# Fitting a nanobody to an exposed patch of expansin

The target, an expansin from Solanales, poses a problem of mixed chemistry. Its site sets aromatic rings among polar side chains and exposed backbone, so a binder must cover greasy surfaces without leaving buried polar groups unpaired.

Target sequence: MAQPAWEKIGIYKGGIVPVLYKRVPCKKKHGVRFTINGRDYFELVLVSNVGGAGSVQSVQIKGSNTNWLTMSRNWGATFQSNAYLDGQSISFKVTTTDGVTKTFLNVVPSGWKFGQTFSSHTQF

Starting nanobody: QVQLQESGGGLVQPGGSLRLSCAASGDIFRFYNLGWYRQSPGKQRELVATISKKGYTFHVYSVKGRFTISRENAKNAWYLQMNSLKPEDTGVYYCHAITKRNVQSWGQGTQVTVSS

Co-folded model of the target and the binder:
């Protein structure tokens, strides 16, 4: 799970000096990743390597033959789809807890299998 | 379009039980997945449980072991048996169905209130 980084911005000067911190966005080298788990009839998607606010608020999923569908949070950053997605490429819309939404088109190719992780080229 | 109607909601004390029913106006075997969702005031509608055409079930963590989804194809109906109810289970419960072609059907909702 991506977490916001903290950056020390205080300068130490003799005696007891408070250390000032400011919250900085998480910086990630690669795009958001999607791990597709589950079984026949449902998909459990872990959204990982999330920059910016670092926490996922909501996810929408789209198969190549579907409309955008809101996913249900299962646990942590794992979201569930109950739509039929077999043999379809998969896209996501991810909204982080600070309200930023990004779209990840066709990040999952149509040949996907349960247990695979797919990296996007898009980051917060 | 298949119409869905929930029944079985009501007021119950903590630890009590309710059985929700969803009646469909047509053949439910056409659906890929059937489900129950709930919505508490000020919150988003959340998944509770699903049952597939082949009878595979899924229950969200917060209700696993307490709630059981089931289906009865001959009656075009599916059910949510809710045991050991808690105040946090309070909300409007909606039945839901989705086809392989992403066509969704929703019921109108039934209120479940768990309080002393």
């Amino acid at each position: 799970m991506a977490q916001p980084a903290w950056e020390k911005i205080g300068i130490y000067k003799g005696g007891i000096v408070p250390v000032l911190y400011k919250r900085v966005p998480c910086k990630k080298k690669h795009g958001v990743r999607f791990t597709i788990n589950g079984r026949d009839y449902f998909e459990l998607v872990l959204v990982s390597n999330v920059g910016g606010a670092g926490s996922v608020q909501s996810v929408q999923i789209k198969g190549s033959n579907t409309n955008w569908l809101t996913m249900s949070r299962n646990w942590g950053a794992t979201f569930q789809s109950n739509a039929y997605l077999d043999g379809q490429s998969i896209s996501f819309k991810v909204t982080t807890t600070d309200g930023v939404t990004k779209t990840f088109l066709n990040v999952v190719p149509s040949g996907w299998k349960f247990g695979q992780t797919f990296s996007s080229h898009t980051q917060f | 379009q298949v119409q869905l109607q929930e029944s079985g909601g009501g007021l119950v004390q903590p630890g009590g039980s309710l059985r929700l029913s969803c009646a469909a106006s047509g053949d439910i075997f056409r659906f890929y997945n059937l489900g129950w969702y709930r919505q508490s005031p000020g919150k988003q509608r959340e998944l509770v449980a699903t049952i597939s055409k082949k009878g595979y079930t899924f229950h969200v963590y917060s209700v696993k072991g307490r709630f059981t989804i089931s289906r009865e194809n001959a009656k075009n109906a599916w059910y949510l048996q809710m045991n050991s109810l808690k105040p946090e289970d309070t909300g409007v419960y909606y039945c839901h169905a989705i086809t392989k072609r992403n066509v969704q059907s929703w019921g109108q909702g039934t209120q479940v209130t768990v309080s002393s």

Every structure here is modelled, and every gain, loss or tie is a computed estimate rather than a measurement. Numbering runs sequentially along each chain, without an antibody scheme. Each mutant is compared with the parent sequence, the best binder so far, which changes only when a mutant beats it.

## What do threonine 50 to asparagine and tyrosine 56 to glutamine do?

The modelled interface deteriorates sharply, and no reliable pose emerges. In the parent's CDR2 loop, Thr50 lies against target Asn82, and Tyr56 against target Arg39 and Tyr41. Flexible amides may cover these surfaces poorly, though either replacement could be responsible.

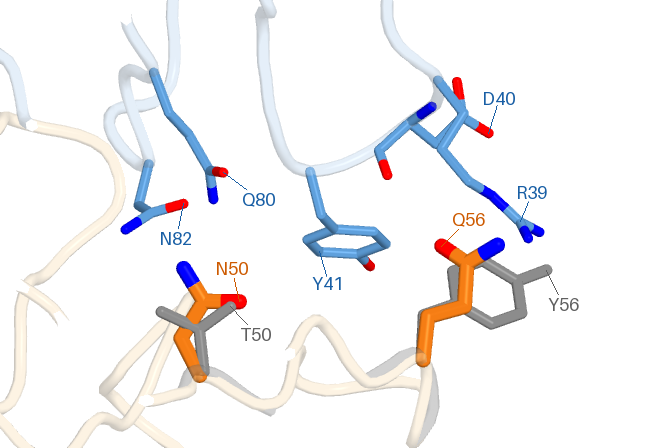
Asn50 and Gln56 (orange) overlaid on the earlier pose, with the old side chains gray and target residues, including Arg39, Tyr41 and Asn82, blue. The close-ups each come from a single predicted structure, whose polar contacts are dashed; the text follows the consensus of the predictions, so the two can differ.

## How do asparagine 33 to leucine and tyrosine 56 to phenylalanine fare?

This mutant scores far below the parent and cannot be placed confidently. Asn33, in CDR1, hydrogen-bonds to the target backbone at Tyr41 and Asn82, which leucine's side chain cannot do. That is a plausible cause, but position 56 also loses its hydroxyl.

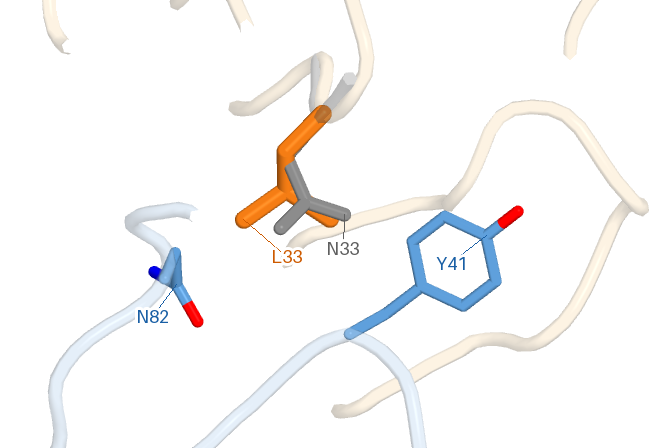
Leu33 overlaid on the earlier pose, near target Tyr41 and Asn82.

## What follows from tyrosine 32 to isoleucine and serine 52 to aspartate?

Predicted binding is reduced. Tyr32, in CDR1, spans target Tyr41, Ala83 and Tyr84, whereas isoleucine misses Ala83. Asp52, in CDR2, still meets target Tyr41. Binder Tyr37 gains a hydrogen bond to target Asn82 and binder Lys54 a salt bridge to target Asp40, but these apparently cannot offset lost packing, including some at binder Thr50 and Tyr56.

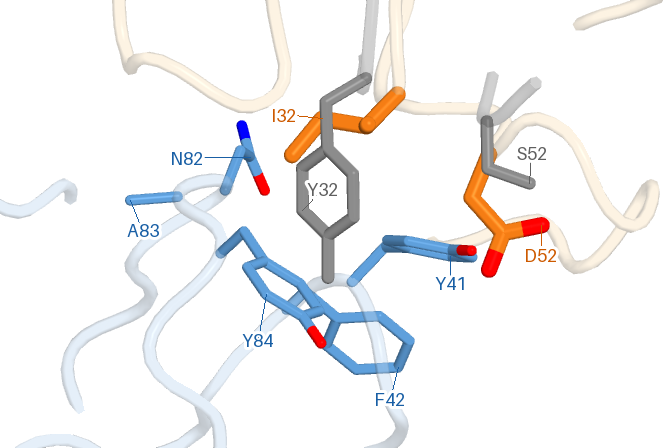
Ile32 and Asp52 with target Tyr41, Ala83 and Tyr84.

## What does serine 52 to arginine do?

The calculation strongly disfavors it and finds no dependable pose. Little Ser52 sits against target Tyr41, where a long, charged side chain probably lacks room.

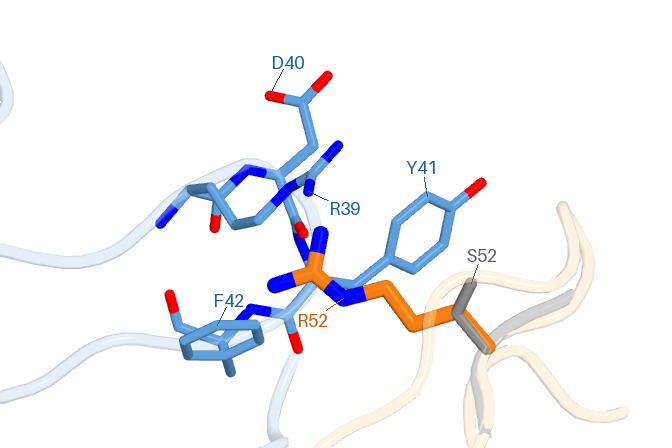
Arg52 overlaid on the earlier pose, near target Arg39 and Tyr41.

## How does tyrosine 32 to leucine fare?

Predicted binding is greatly reduced, and the pose becomes uncertain. Leucine is hydrophobic but lacks the flat ring that seems to suit the surface formed by target Tyr41, Ala83 and Tyr84.

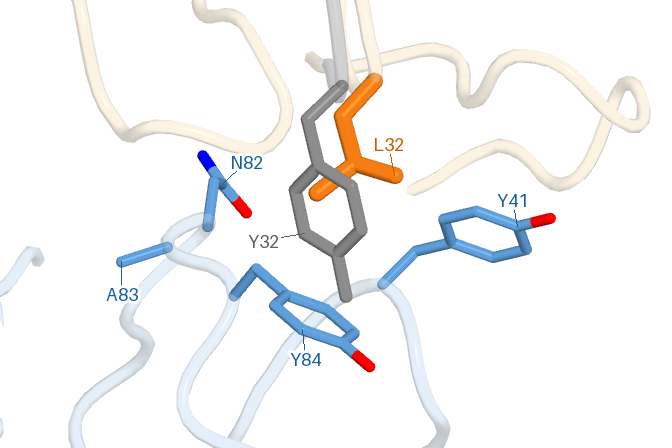
Leu32 with target Tyr41, Ala83 and Tyr84.

## What about isoleucine 98 to valine and asparagine 102 to glutamine?

The mutant scores far lower, without a trustworthy pose. In CDR3, Ile98 touches target Ala83, while Asn102 touches target Thr66 and Leu69. Shortening one side chain and lengthening the other may spoil a close fit.

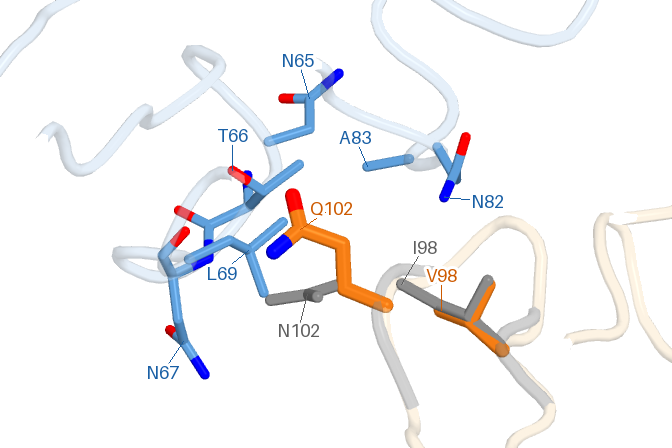
Val98 and Gln102 overlaid on the earlier pose, near target Thr66, Leu69 and Ala83.

## What happens with tyrosine 32 to valine?

The modelled interface deteriorates severely, leaving the binder's placement unresolved. Valine is smaller than leucine and presumably cannot bridge target Tyr41 and Tyr84 as the ring does.

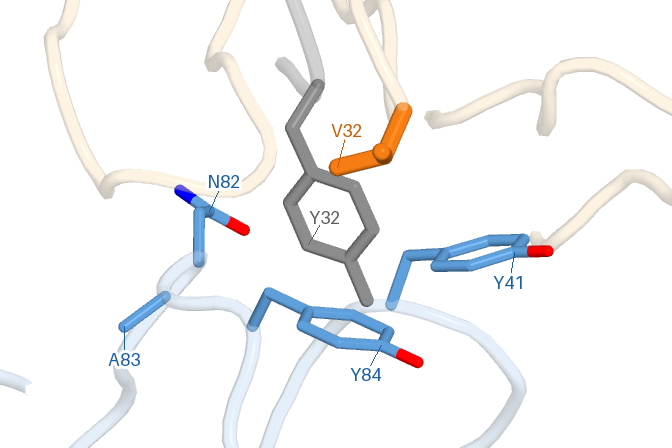
Val32 with target Tyr41, Ala83 and Tyr84.

## How do tyrosine 32 to leucine and lysine 54 to serine combine?

They are heavily disfavored, and no pose is convincing. Serine removes the long CDR2 side chain resting on target Tyr41. Leu32 alone already produces this outcome, so we learn little about position 54.

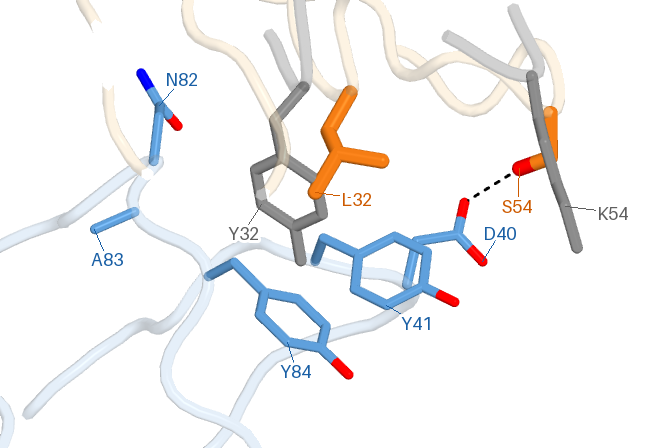
Leu32 and Ser54 with target Asp40, Tyr41 and Tyr84.

## What do phenylalanine 29 to serine and lysine 53 to threonine do?

Predicted binding is improved, and both replacements enter the parent sequence. In CDR2, Lys53 only grazes target Tyr41, while compact Thr53 settles against it. Position 29, in CDR1, has no steady target contact either way, and framework Leu47 loses touch with target Ser72. Thr53 offers the clearer explanation, but the two effects are not separated.

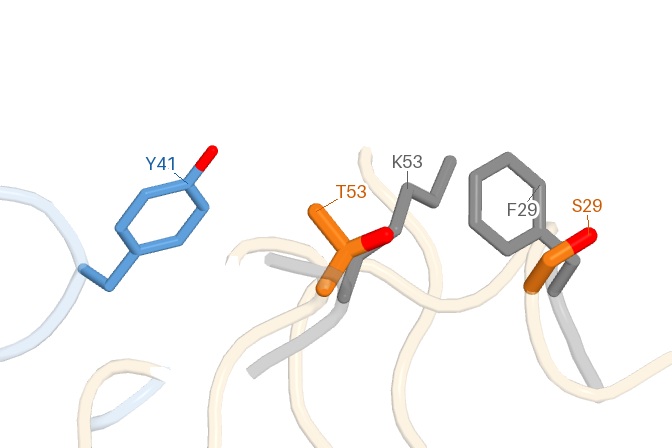
The Ser29 and Thr53 mutant with target Tyr41.

## How does threonine 50 to isoleucine fare?

It scores below the parent. Thr50 now touches target Phe42 and Asn82, but isoleucine keeps only Asn82, and binder Thr53 loses its packing on target Tyr41. The extra bulk may displace the loop.

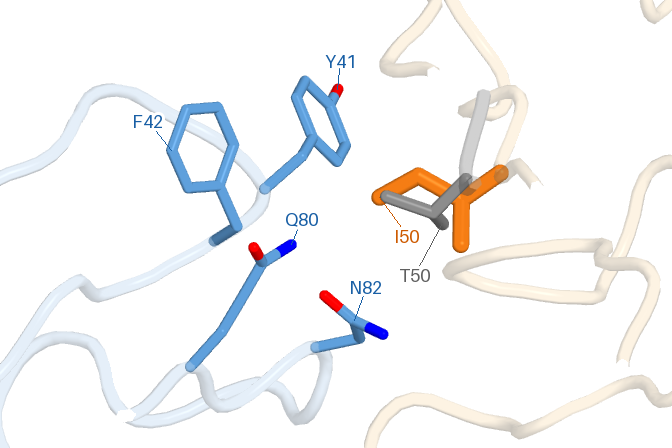
Ile50 with target Tyr41, Phe42 and Asn82.

## What follows from serine 52 to threonine?

The modelled interface deteriorates. Thr52 still meets target Tyr41, but binder Thr53 trades packing on that ring for a hydrogen bond, and binder Tyr56 loses contact with it. Although binder Leu47 regains target Ser72, even one added methyl seems to crowd this spot.

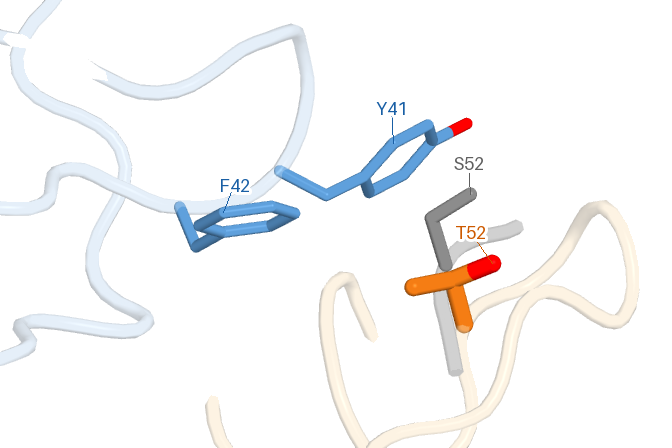
Thr52 with target Tyr41 and Phe42.

## What about asparagine 33 to aspartate and lysine 100 to asparagine?

Predicted binding falls steeply, and no credible pose remains. Aspartate keeps the shape of Asn33 but cannot donate a side-chain hydrogen bond to the target backbone. In CDR3, asparagine also shortens the chain that lies along target Tyr84. Either loss could matter.

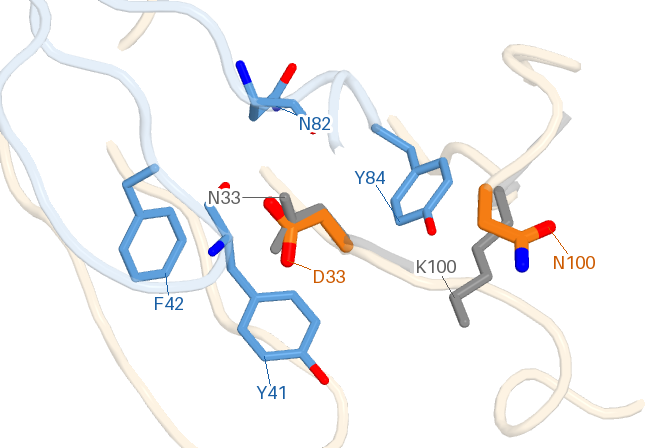
Asp33 and Asn100 overlaid on the earlier pose, near target Tyr41, Asn82 and Tyr84.

## How do threonine 50 to valine and threonine 57 to alanine combine?

The calculation favors this pair, and both are carried forward. Valine keeps threonine's size and its contacts with target Phe42 and Asn82, while swapping a hydroxyl for a methyl that may suit the ring better. Position 57, in CDR2, only brushes target Phe42 before and after. Binder Leu47 and Phe58 gain target Ser72 and Asn74 respectively, while binder Asn102 loses a hydrogen bond to the backbone of target Tyr84. Neither replacement can claim the gain alone.

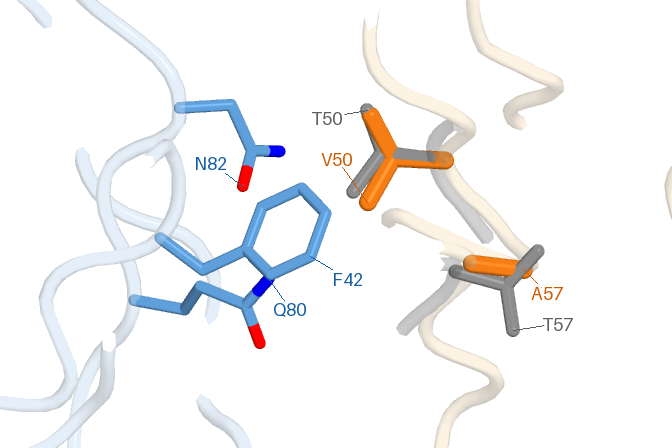
Val50 and Ala57 with target Phe42, Gln80 and Asn82.

## What do valine 50 to threonine and phenylalanine 58 to tyrosine do?

The mutant scores far below its parent. Thr50 loses target Phe42 and scarcely reaches target Asn82. Phe58, in CDR2, contacts target Phe42, Leu44, Asn74 and Gln80; tyrosine hydrogen-bonds to Asn74 but gives up Leu44. Binder Tyr32 and Asn102 also gain bonds to the target backbone, suggesting that added hydrogen bonds do not repay lost nonpolar packing here.

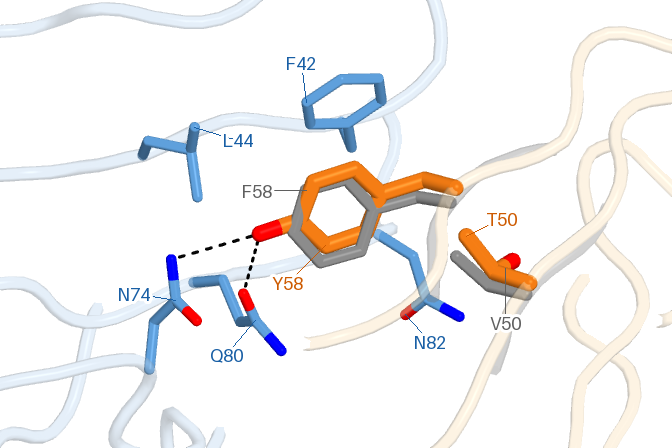
Thr50 and Tyr58 with target Phe42, Leu44, Asn74 and Asn82.

## What happens with tyrosine 56 to phenylalanine and phenylalanine 58 to tyrosine?

The modelled interface deteriorates markedly. Position 56 keeps target Tyr41 but loses Phe42, while position 58 retains only target Phe42. New hydrogen bonds from binder Tyr37 and Asn102 do not rescue it. Both Tyr58 mutants lose target Leu44, hinting that the hydroxyl fits badly, although neither isolates it.

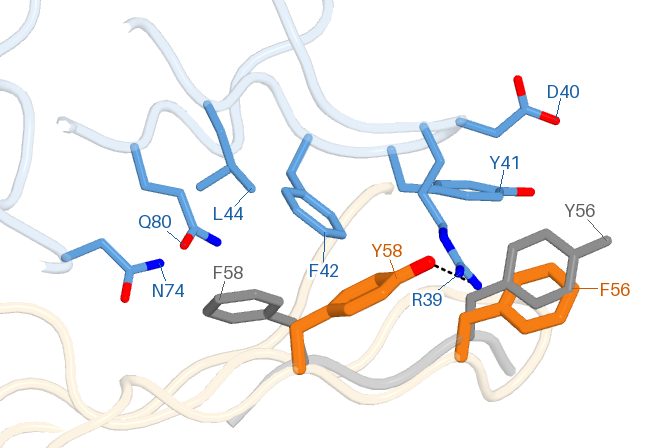
Phe56 and Tyr58 with target Tyr41, Phe42 and Leu44.

## What does phenylalanine 58 to leucine do?

Predicted binding is improved, and Leu58 joins the parent sequence. Leucine keeps target Phe42 and Leu44 while releasing the polar Asn74 and Gln80. Framework Val60 now reaches target Asn74, and binder Asn102 regains its bond to the backbone of target Tyr84. A smaller hydrophobic group may let the surfaces settle together.

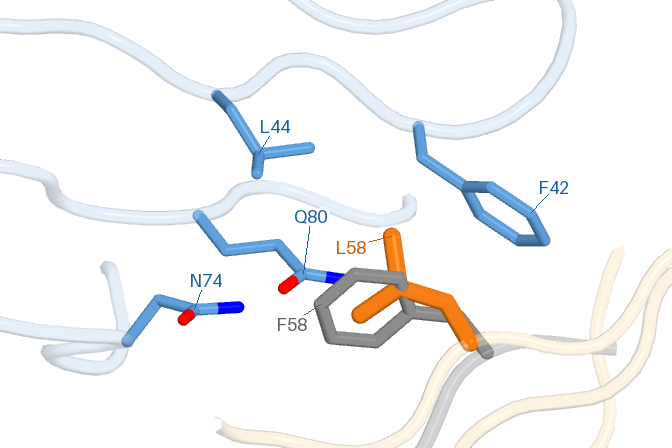
Leu58 with target Phe42, Leu44, Asn74 and Gln80.

## How does leucine 58 to isoleucine fare?

Predicted binding is essentially unchanged, so Leu58 stays. Isoleucine touches target Phe42 but not Leu44, implying that the Leu44 contact is dispensable with a compact hydrophobic side chain here.

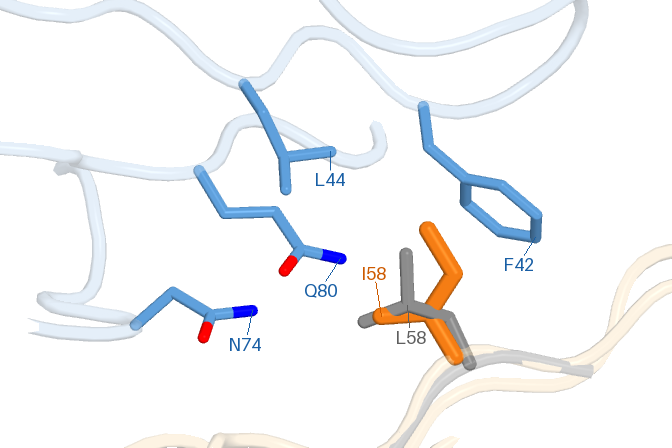
Ile58 with target Phe42 and Leu44.

## What follows from leucine 58 to asparagine and asparagine 102 to leucine?

This exchange is strongly disfavored and yields no secure pose. It puts an amide where leucine meets target Phe42 and Leu44, and a hydrocarbon where asparagine touches target Ala83 and bonds to the Tyr84 backbone. Both are plausible mismatches.

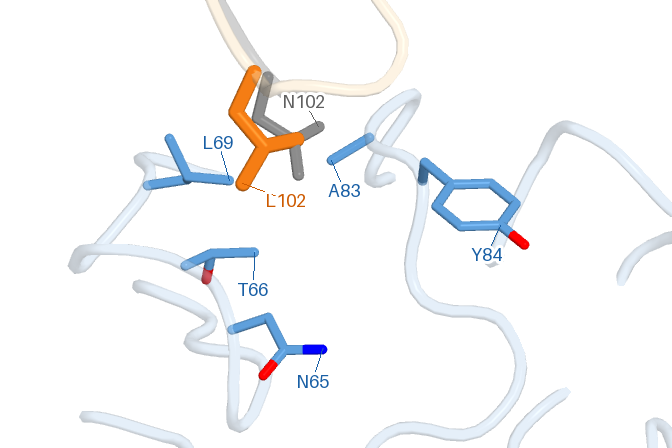
Leu102 overlaid on the earlier pose, near target Ala83 and Tyr84.

## What does this target want from a binder?

The best design carries Ser29, Val50, Thr53, Ala57 and Leu58. It scores far above the starting nanobody, with a confidently modelled interface.

Final sequence: QVQLQESGGGLVQPGGSLRLSCAASGDISRFYNLGWYRQSPGKQRELVAVISTKGYALHVYSVKGRFTISRENAKNAWYLQMNSLKPEDTGVYYCHAITKRNVQSWGQGTQVTVSS

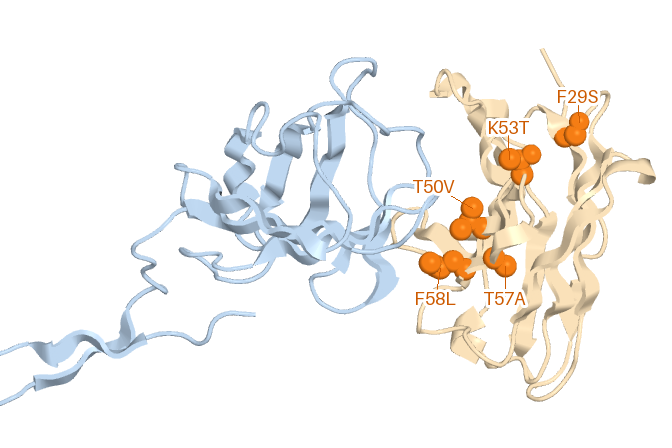
The final complex, with the target pale blue, the binder pale orange and side chains that differ from the start as orange spheres.

The predictions favor surrounding target Tyr41 with binder Tyr32, Ser52, Thr53, Lys54 and Tyr56. The clearest preferences are the ring at 32, which also reaches target Ala83 and Tyr84, and a very small side chain at 52. Target Phe42 appears to suit compact hydrophobic partners: valine at binder position 50, and leucine or isoleucine at 58.

The calculations also favor keeping binder Asn33 and Asn102 for their bonds to the target backbone, and binder Ile98 and Lys100 against target Ala83 and Tyr84, though these four are tested only in paired replacements. They argue against aliphatic residues at 32, extra bulk at 50 or 52, probably polar groups at 58, and trading close packing for additional hydrogen bonds.